Biochemist: The target is the RapH N-terminal domain-containing protein from Bacillus altitudinis: MASIPSPVVAIKINEWYKHIKRFNVKEAQKLREEVRKEINVMEEDEQAVLYFQLMEFRHQLMTDYVQPSKEPLEKSDYLKAIEGQGKKMSAIILF

The starting nanobody, numbered sequentially along its chain, is: EVQLVESGGGLVQAGGSLRLSCVASGIRLHVHLIAWYRQPPGNERDWVATILLRNTEYADSVKGRFTVSRDNAKNTLYLQMNSLEPEDTATYYCWDNVTRIWGQGTLVTVSS

The predicted pose of the binder on its target:
């Protein structure tokens, strides 16, 4: 079975981000579920994985605003873990 | 269905070593941010370590003693714990950031 090209997944992540920014929760959730499946079968691309992790973090912030819960990782612990991936990813996460 | 299963806990003397495993199903660990946490008896859960891709981060209390590694073929995460101290006694959990799912935990007891 052929892997999914990473640019195809990246384009879908861009659409997911558009819905997050607009607070279109239902559409964001639909795309999130699609990307979650595709990332598991995507060709190796570390930048696409980090982009996915950024959008997953942003999506969780959106949902925590609507329905706050105690997180197993505090925001600072999560950002610390991501920041170790390099300066480029640290800048992306902070957006 | 996503599932995380920890194992490898047990009783060990201070100064000893243990290796914990976290076996995942339903996700590809390589593309997820996975963390180890521990909960000492009667205390709150503490962050221990995190891995994403090739990057690892550690809590100050375990740096130099604990090492996280991943076997992508077995979809398994490891926590190698060396120079164990009684303060390391806790139930150890792995956690997946995408699904927010915890494993059931594995108990580590370090006797002095």
């Amino acid at each position: 079975m052929a892997s999914i090209p990473s640019p195809v997944v990246a384009i879908k992540i861009n659409e997911w981000y558009k819905h997050i920014k607009r607070f279109n929760v239902k559409e964001a959730q639909k795309l999130r579920e699609e990307v979650r499946k595709e990332i598991n079968v995507m060709e190796e691309d570390e930048q696409a994985v980090l982009y996915f992790q950024l959008m997953e973090f942003r999506h969780q912030l959106m949902t925590d605003y609507v329905q706050p819960s105690k997180e197993p990782l505090e925001k600072s612990d999560y950002l610390k873990a991501i920041e170790g991936q390099g300066k480029k990813m640290s800048a992306i996460i902070l957006f | 269905e996503v599932q995380l299963v920890e194992s490898g806990g047990g009783l060990v003397q201070a100064g000893g070593s243990l290796r914990l495993s976290c076996v995942a199903s339903g996700i590809r660990l390589h593309v997820h941010l996975i963390a180890w946490y521990r909960q000492p008896p009667g205390n709150e859960r503490d962050w221990v370590a995190t891995i994403l891709l090739r990057n690892t981060e550690y809590a100050d209390s375990v740096k130099g003693r604990f090492t996280v590694s991943r076997d992508n073929a077995k979809n398994t995460l490891y926590l190698q714990m060396n120079s164990l101290e009684p303060e390391d006694t806790a139930t150890y959990y792995c956690w997946d950031n995408v699904t927010r799912i915890w494993g059931q935990g594995t108990l580590v007891t370090v006797s002095s």

Structural biologist: All the structures and binding effects here come from computation rather than measurement.

Biochemist: Does changing the nanobody's valine 31 to asparagine, in CDR1, disrupt association with the target?

Structural biologist: No, predicted association is about the same, so the starting design remains the parent, the best so far on which changes are made. Like valine, asparagine lies against the target's Ile39 and Val49 and hydrogen-bonds through its backbone to Gln53. It adds a bond to the Ile39 backbone, while binder Arg100 loses one to target Gln60.

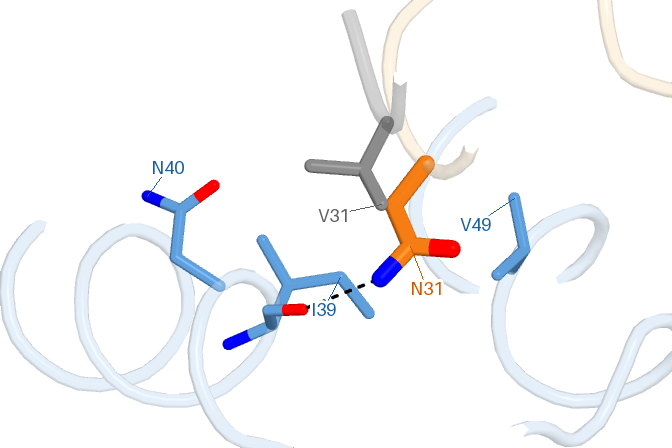
Valine 31 to asparagine, with the old side chain gray, the new one orange, and target Ile39, Asn40 and Val49 blue. Only one of the repeated predictions is pictured each time, with dashes for its possible hydrogen bonds; the text goes by what most predictions agree on, which may be fewer bonds.

Biochemist: Is histidine 30 to tyrosine in CDR1, with valine 98 to threonine and threonine 99 to valine in CDR3, expected to increase affinity?

Structural biologist: Yes, an increase is expected, and this candidate becomes the parent. Histidine hydrogen-bonds to target Glu44, whereas tyrosine rests on Glu44 and Val49 and bonds to the Asp45 backbone. Binder Thr98 keeps valine's contacts with target Phe52 and Glu56, and its hydroxyl allows a bond to Gln53. Binder Val99 only grazes target Arg36. No single change can take the credit.

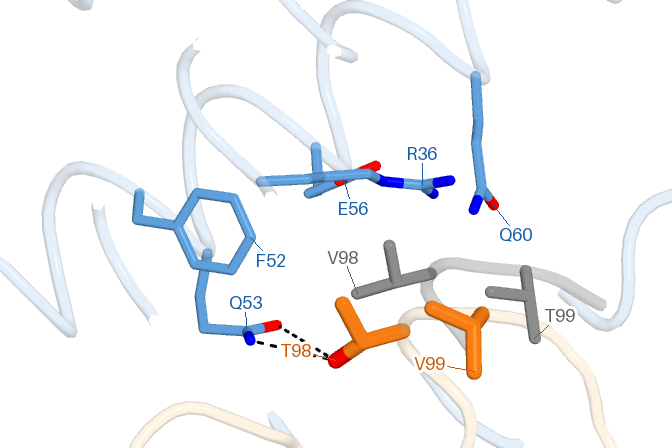
Valine 98 to threonine and threonine 99 to valine, near target Arg36, Phe52, Gln53 and Glu56.

Biochemist: Is affinity lost or gained with leucine 52 to proline and arginine 54 to glycine in CDR2, plus arginine 100 to lysine in CDR3?

Structural biologist: Predicted affinity is lost. Proline touches target Gln85 but gives up leucine's backbone bond to it and its packing against Gln53. Glycine removes the salt bridge to target Glu46, and lysine trades contact with target Glu74 for a faint one with Tyr78.

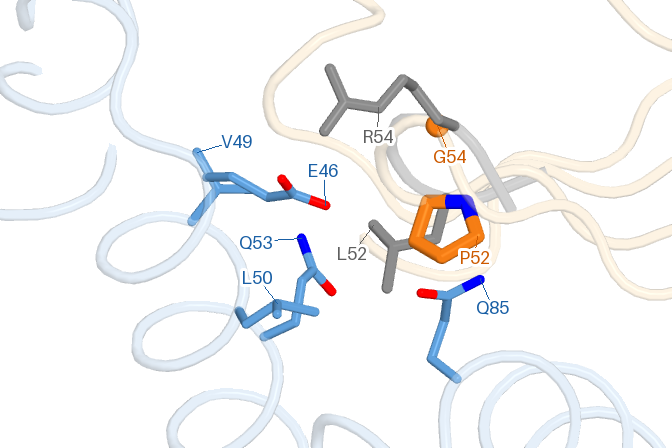
Leucine 52 to proline and arginine 54 to glycine, near target Glu46, Gln53 and Gln85.

Biochemist: What happens to binding with leucine 33 to alanine in CDR1, arginine 54 to serine and arginine 100 to aspartate?

Structural biologist: It is predicted to go down. Alanine contacts target Tyr78 in place of Ala81, and neither serine nor aspartate finds a steady partner. The salt bridge to target Glu46 is again missing, which may contribute.

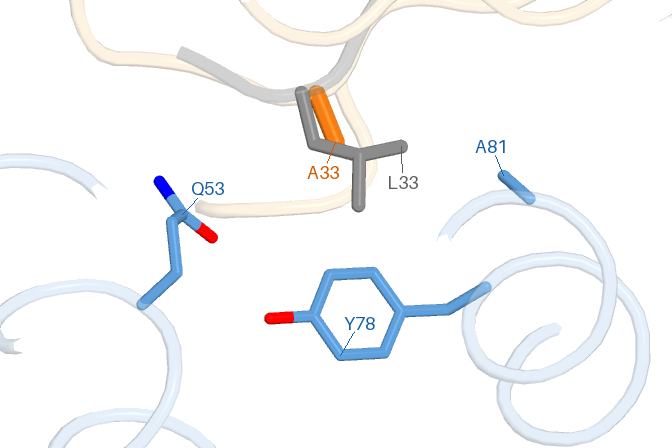
Leucine 33 to alanine, near target Gln53, Tyr78 and Ala81.

Biochemist: Does arginine 54 to lysine, with arginine 100 to glutamine, disrupt association?

Structural biologist: Yes, modelled association is severely disrupted. Lysine keeps the positive charge but not the bridge to target Glu46, so arginine's reach and forked tip may matter. Glutamine only brushes target Gln60, and binder Tyr30 loses its hold on target Asp45 and Val49.

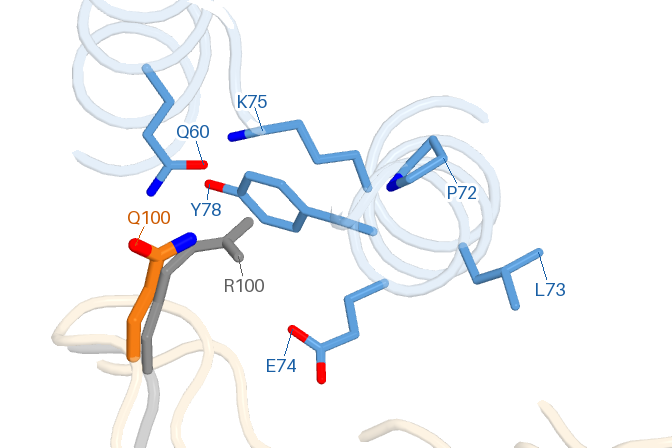
Arginine 100 to glutamine, near target Gln60, Glu74 and Tyr78.

Biochemist: On the current parent, is valine 31 to asparagine expected to increase affinity?

Structural biologist: No, essentially no change is expected, and valine stays. Asparagine again preserves the old contacts and adds the bond to the target's Ile39 backbone. That bond may only repay the cost of taking an amide out of water.

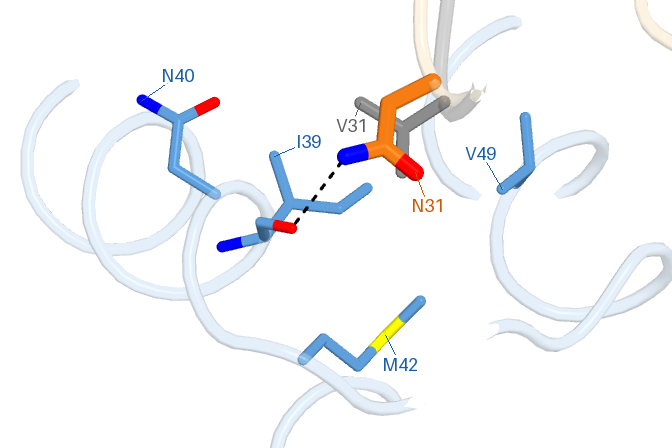
Valine 31 to asparagine, near target Ile39, Asn40, Met42 and Val49.

Biochemist: Does leucine 33 to isoleucine, with glutamate 57 to histidine in CDR2, lose or gain affinity?

Structural biologist: It gains predicted affinity, and both changes carry forward. Isoleucine, branched nearer the backbone, touches target Gln53 and Tyr78 as well as Ala81. Glutamate only skims the target, whereas histidine nestles against target Lys80 and Glu83 and bonds to both backbones. Fuller packing and one less negative charge beside Glu83 could both help.

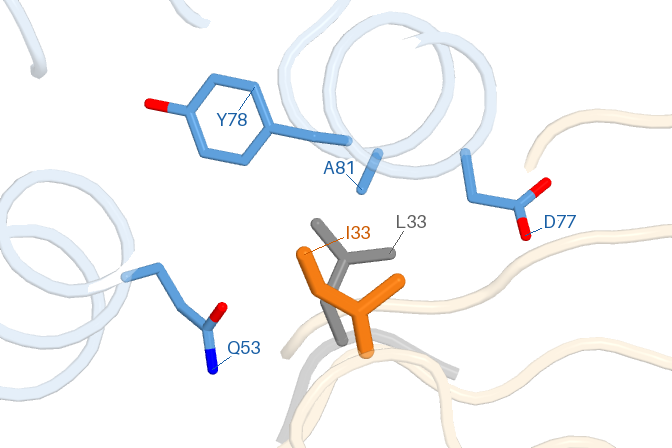
Leucine 33 to isoleucine, near target Gln53, Tyr78 and Ala81.

Biochemist: With those in place, what happens to binding on changing valine 31 to asparagine?

Structural biologist: It is predicted to go up, making this the parent. Asparagine bonds to the target's Ile39 backbone and gives up valine's contact with Val49. Binder Gly26 gains a backbone bond to target Asn40, and binder Arg28 trades bonds to the target's Ile39 and Asn40 backbones for a salt bridge with Glu44. The value of this change seems to depend on the surrounding sequence.

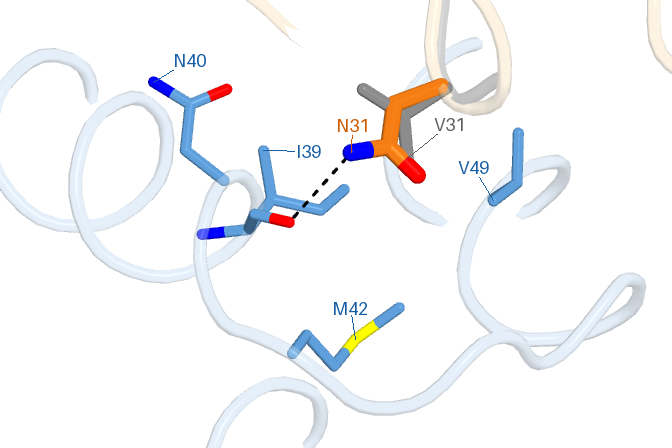
Valine 31 to asparagine, beside target Ile39, Asn40, Met42 and Val49.

Biochemist: Do arginine 28 to isoleucine in CDR1, tyrosine 30 to asparagine and histidine 57 to tyrosine disrupt association?

Structural biologist: Yes, severe disruption is predicted. This candidate cannot be placed reliably on the target, so its contacts are unknown. It replaces side chains that engage the target's Glu44, Val49, Lys80 and Glu83 in the parent.

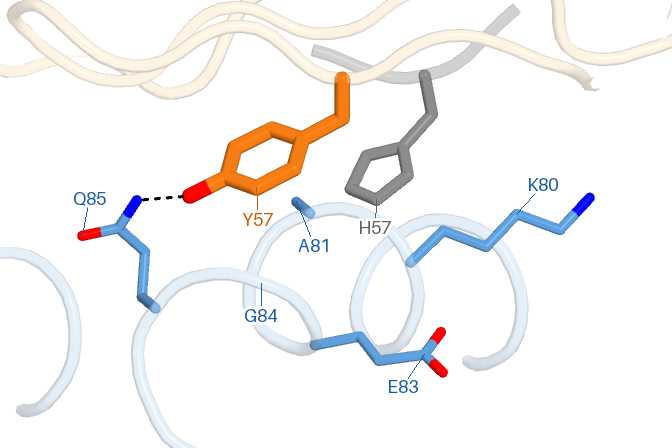
Histidine 57 to tyrosine, with target Lys80, Glu83 and Gly84.

Biochemist: Should we expect higher affinity from arginine 28 to serine, threonine 50 to arginine in CDR2, and arginine 100 to glutamine?

Structural biologist: No, a large decrease is expected. Serine cannot form the salt bridge to target Glu44, the long arginine hardly meets target Ala81 where threonine packs, and glutamine has no stable partner. The whole binder shifts, and its Tyr30 loses target Asp45 and Val49.

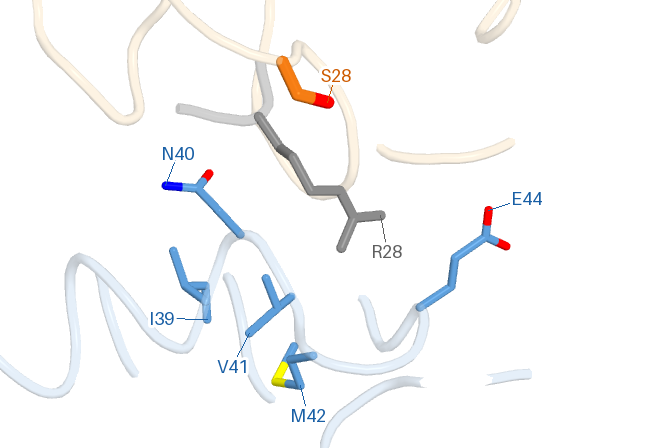
Arginine 28 to serine, near target Ile39, Asn40 and Glu44.

Biochemist: Within CDR1, is affinity lost or gained with glycine 26 to glutamine, arginine 28 to serine and asparagine 31 to isoleucine?

Structural biologist: A loss is predicted. Glutamine lacks glycine's backbone bond to target Asn40, and serine keeps its own but forfeits the Glu44 bridge. Isoleucine touches target Ile39, Asn40 and Val49, yet its hydrocarbon side chain cannot bond to the Ile39 backbone.

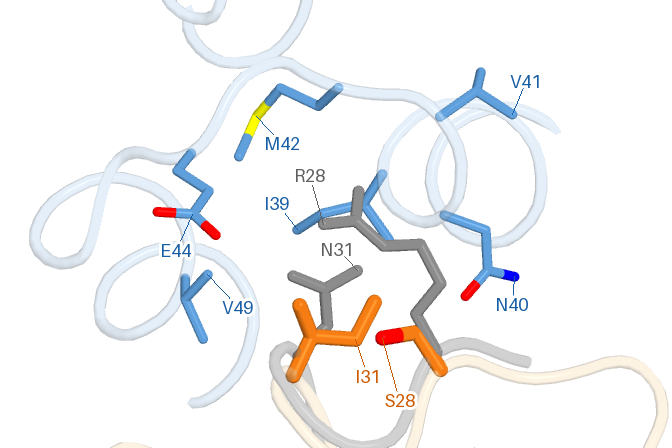
Asparagine 31 to isoleucine and arginine 28 to serine, near target Ile39, Asn40, Glu44 and Val49.

Biochemist: What happens to binding with asparagine 31 to isoleucine and threonine 98 to isoleucine?

Structural biologist: It is predicted to fall sharply. Both isoleucines lie against target Phe52, but the side-chain bonds to the target's Ile39 backbone and Gln53 disappear, as does the backbone bond to Arg36. Greasy contact seems a poor substitute for these polar links.

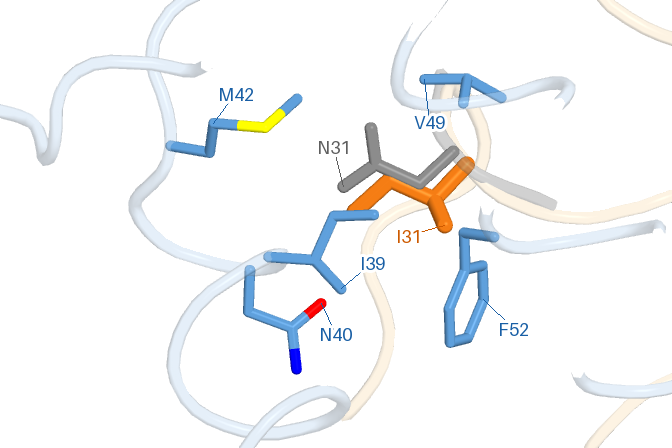
Asparagine 31 to isoleucine, near target Ile39, Val49 and Phe52.

Biochemist: Does isoleucine 27 to glutamine in CDR1, with threonine 98 to glutamine, disrupt association?

Structural biologist: Yes, predicted association weakens. Binder Gln27 turns a glancing contact with target Asn40 into a hydrogen bond, and binder Gln98 bonds to target Glu56 as well as Gln53. Those gains don't explain the result, although binder Gly26 and Arg28 lose the bonds their backbones make to target Asn40.

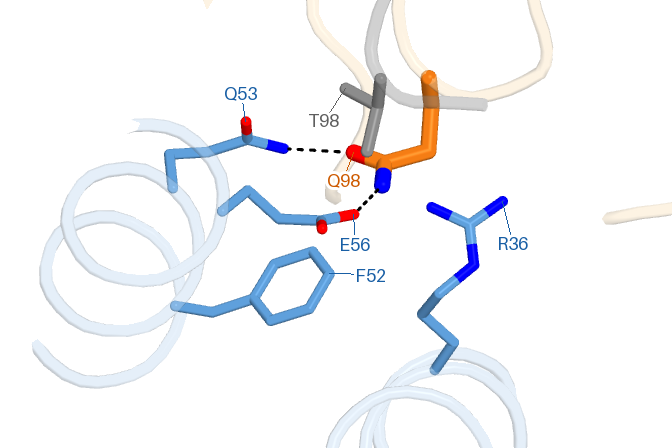
Threonine 98 to glutamine, near target Arg36, Phe52, Gln53 and Glu56.

Biochemist: Is leucine 52 to arginine expected to increase affinity?

Structural biologist: No, a large decrease is expected. Leucine sits against target Gln53 and Ala81, while arginine bonds to the Ala81 backbone and extends to Ile82 and Gln85. A long, charged side chain probably suits this partly nonpolar patch poorly. Farther away, binder Arg28 and Tyr30 both lose their contacts with target Glu44.

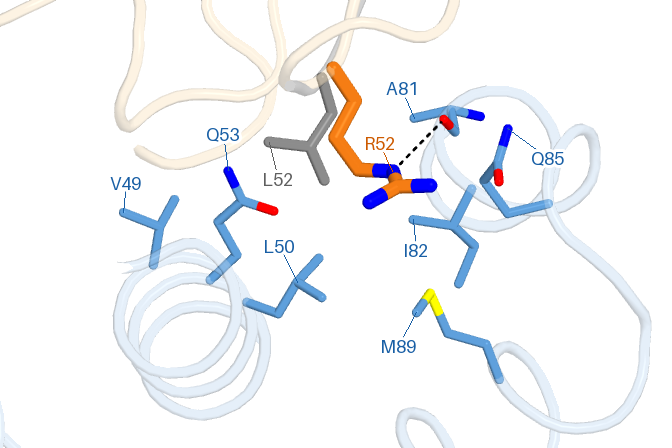
Leucine 52 to arginine, near target Gln53, Ala81, Ile82 and Gln85.

Biochemist: Does asparagine 31 to glycine lose or gain affinity relative to the parent?

Structural biologist: It loses predicted affinity. The backbone bond to target Gln53 survives, but without a side chain both the packing and the bond at target Ile39 go. Binder Arg28 also loses its bridge to target Glu44, perhaps because glycine loosens the loop.

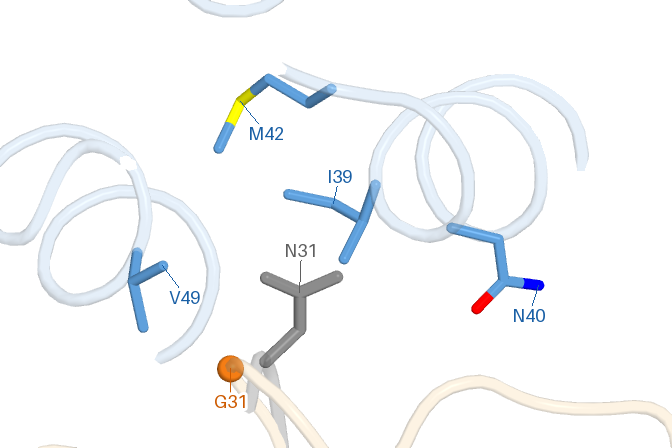
Asparagine 31 to glycine, near target Ile39, Asn40 and Val49.

Biochemist: What happens to binding with arginine 28 to asparagine, tyrosine 30 to asparagine and leucine 52 to threonine?

Structural biologist: It is predicted to drop steeply. No trustworthy arrangement of the complex emerges, so there are no new contacts to interpret. All three side chains shrink, plausibly sacrificing the parent's contacts with target Glu44, Val49 and Ala81.

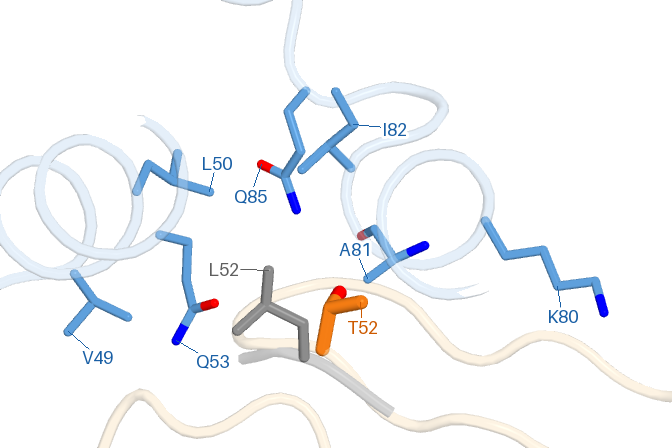
Leucine 52 to threonine, overlaid on the parent's pose, with target Gln53, Ala81 and Ile82.

Biochemist: Do tyrosine 30 to asparagine and threonine 50 to phenylalanine disrupt association?

Structural biologist: Yes, the predicted disruption is large. Asparagine keeps none of tyrosine's contacts with target Glu44, Asp45 and Val49, probably being too short. Phenylalanine reaches target Lys80 as well as Ala81, but the binder's framework Trp47 loses its own contact with that lysine.

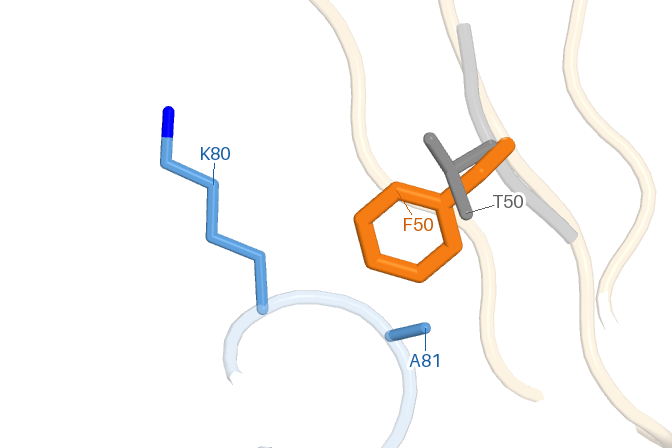
Threonine 50 to phenylalanine, near target Lys80 and Ala81.

Biochemist: Is asparagine 31 to isoleucine, with asparagine 55 to arginine in CDR2, expected to increase affinity?

Structural biologist: No, a decrease is expected. Isoleucine adds contact with target Val49 and Phe52 but lacks the bond to the Ile39 backbone. The new arginine bonds to the target backbone at Gly84 instead of Glu83, and binder Arg28 loses its bridge to target Glu44.

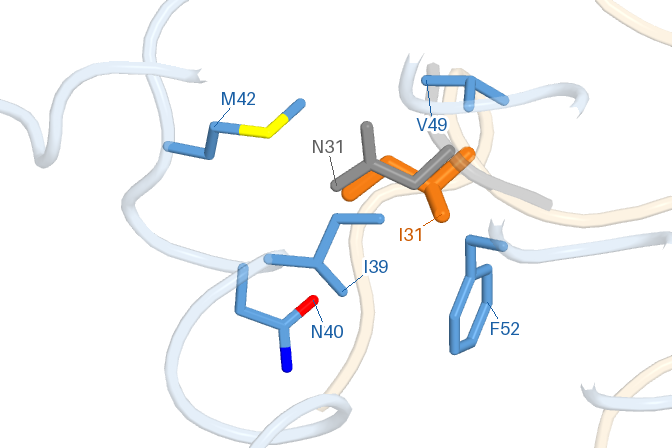
Asparagine 31 to isoleucine, beside target Ile39, Val49 and Phe52.

Biochemist: Does returning tyrosine 30 to histidine lose or gain affinity?

Structural biologist: It loses affinity in the prediction. The smaller ring merely grazes target Glu46, where tyrosine spans Glu44, Asp45 and Val49. Neighboring binder residues Gly26, Arg28 and Asn31 also lose contacts. Since this change stands alone, it supports a role for the tyrosine itself.

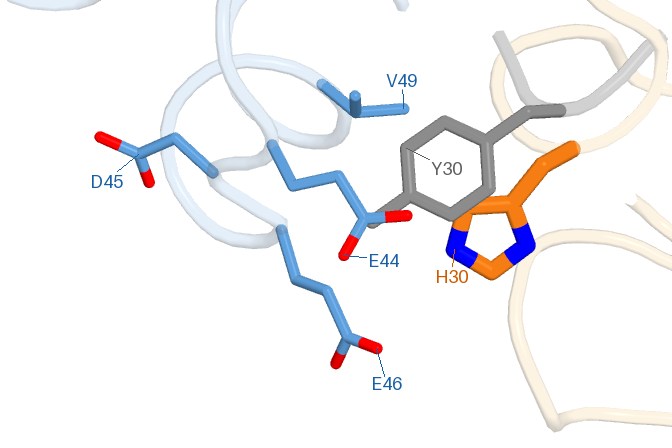
Tyrosine 30 to histidine, near target Glu44, Asp45, Glu46 and Val49.

Biochemist: Which candidate is best overall?

Structural biologist: The one carrying Tyr30, Asn31, Ile33, His57, Thr98 and Val99. It has a confidently modelled interface and is predicted to bind far better than the start: EVQLVESGGGLVQAGGSLRLSCVASGIRLYNHIIAWYRQPPGNERDWVATILLRNTHYADSVKGRFTVSRDNAKNTLYLQMNSLEPEDTATYYCWDNTVRIWGQGTLVTVSS

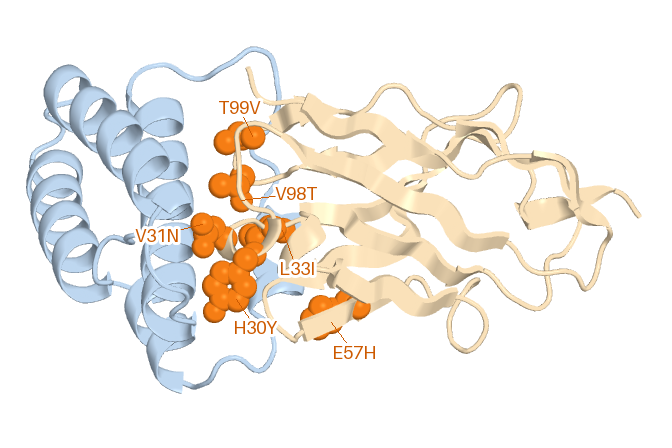
The final complex, with the target pale blue, the binder pale orange, and side chains that differ from the start as orange spheres.

Biochemist: What does this target want from a binder?

Structural biologist: In CDR1, the predictions favor Arg28 pairing with target Glu44, and Tyr30 covering target Glu44 and Val49 while bonding to the Asp45 backbone. They favor an amide at binder position 31 for the target's Ile39 backbone, though its advantage appears only once the binder has Ile33 and His57. That pair, favored together, engages target Tyr78, Lys80, Ala81 and Glu83.

In CDR2, they favor compact Thr50 and nonpolar Leu52 against target Ala81, and Arg54 bridging to target Glu46. In CDR3, small, polar Thr98 suits target Phe52 and Gln53. Evidence is most direct for binder positions 30, 31 and 52, as the others change only in combination.

The predictions argue against smaller side chains at binder positions 28 and 30, glycine or isoleucine at 31, bulk at 50 or 98, arginine at 52, and replacing Arg54, even with lysine. They generally disfavor new contacts that cost CDR1 its hold on the target's Ile39 to Asp45 stretch.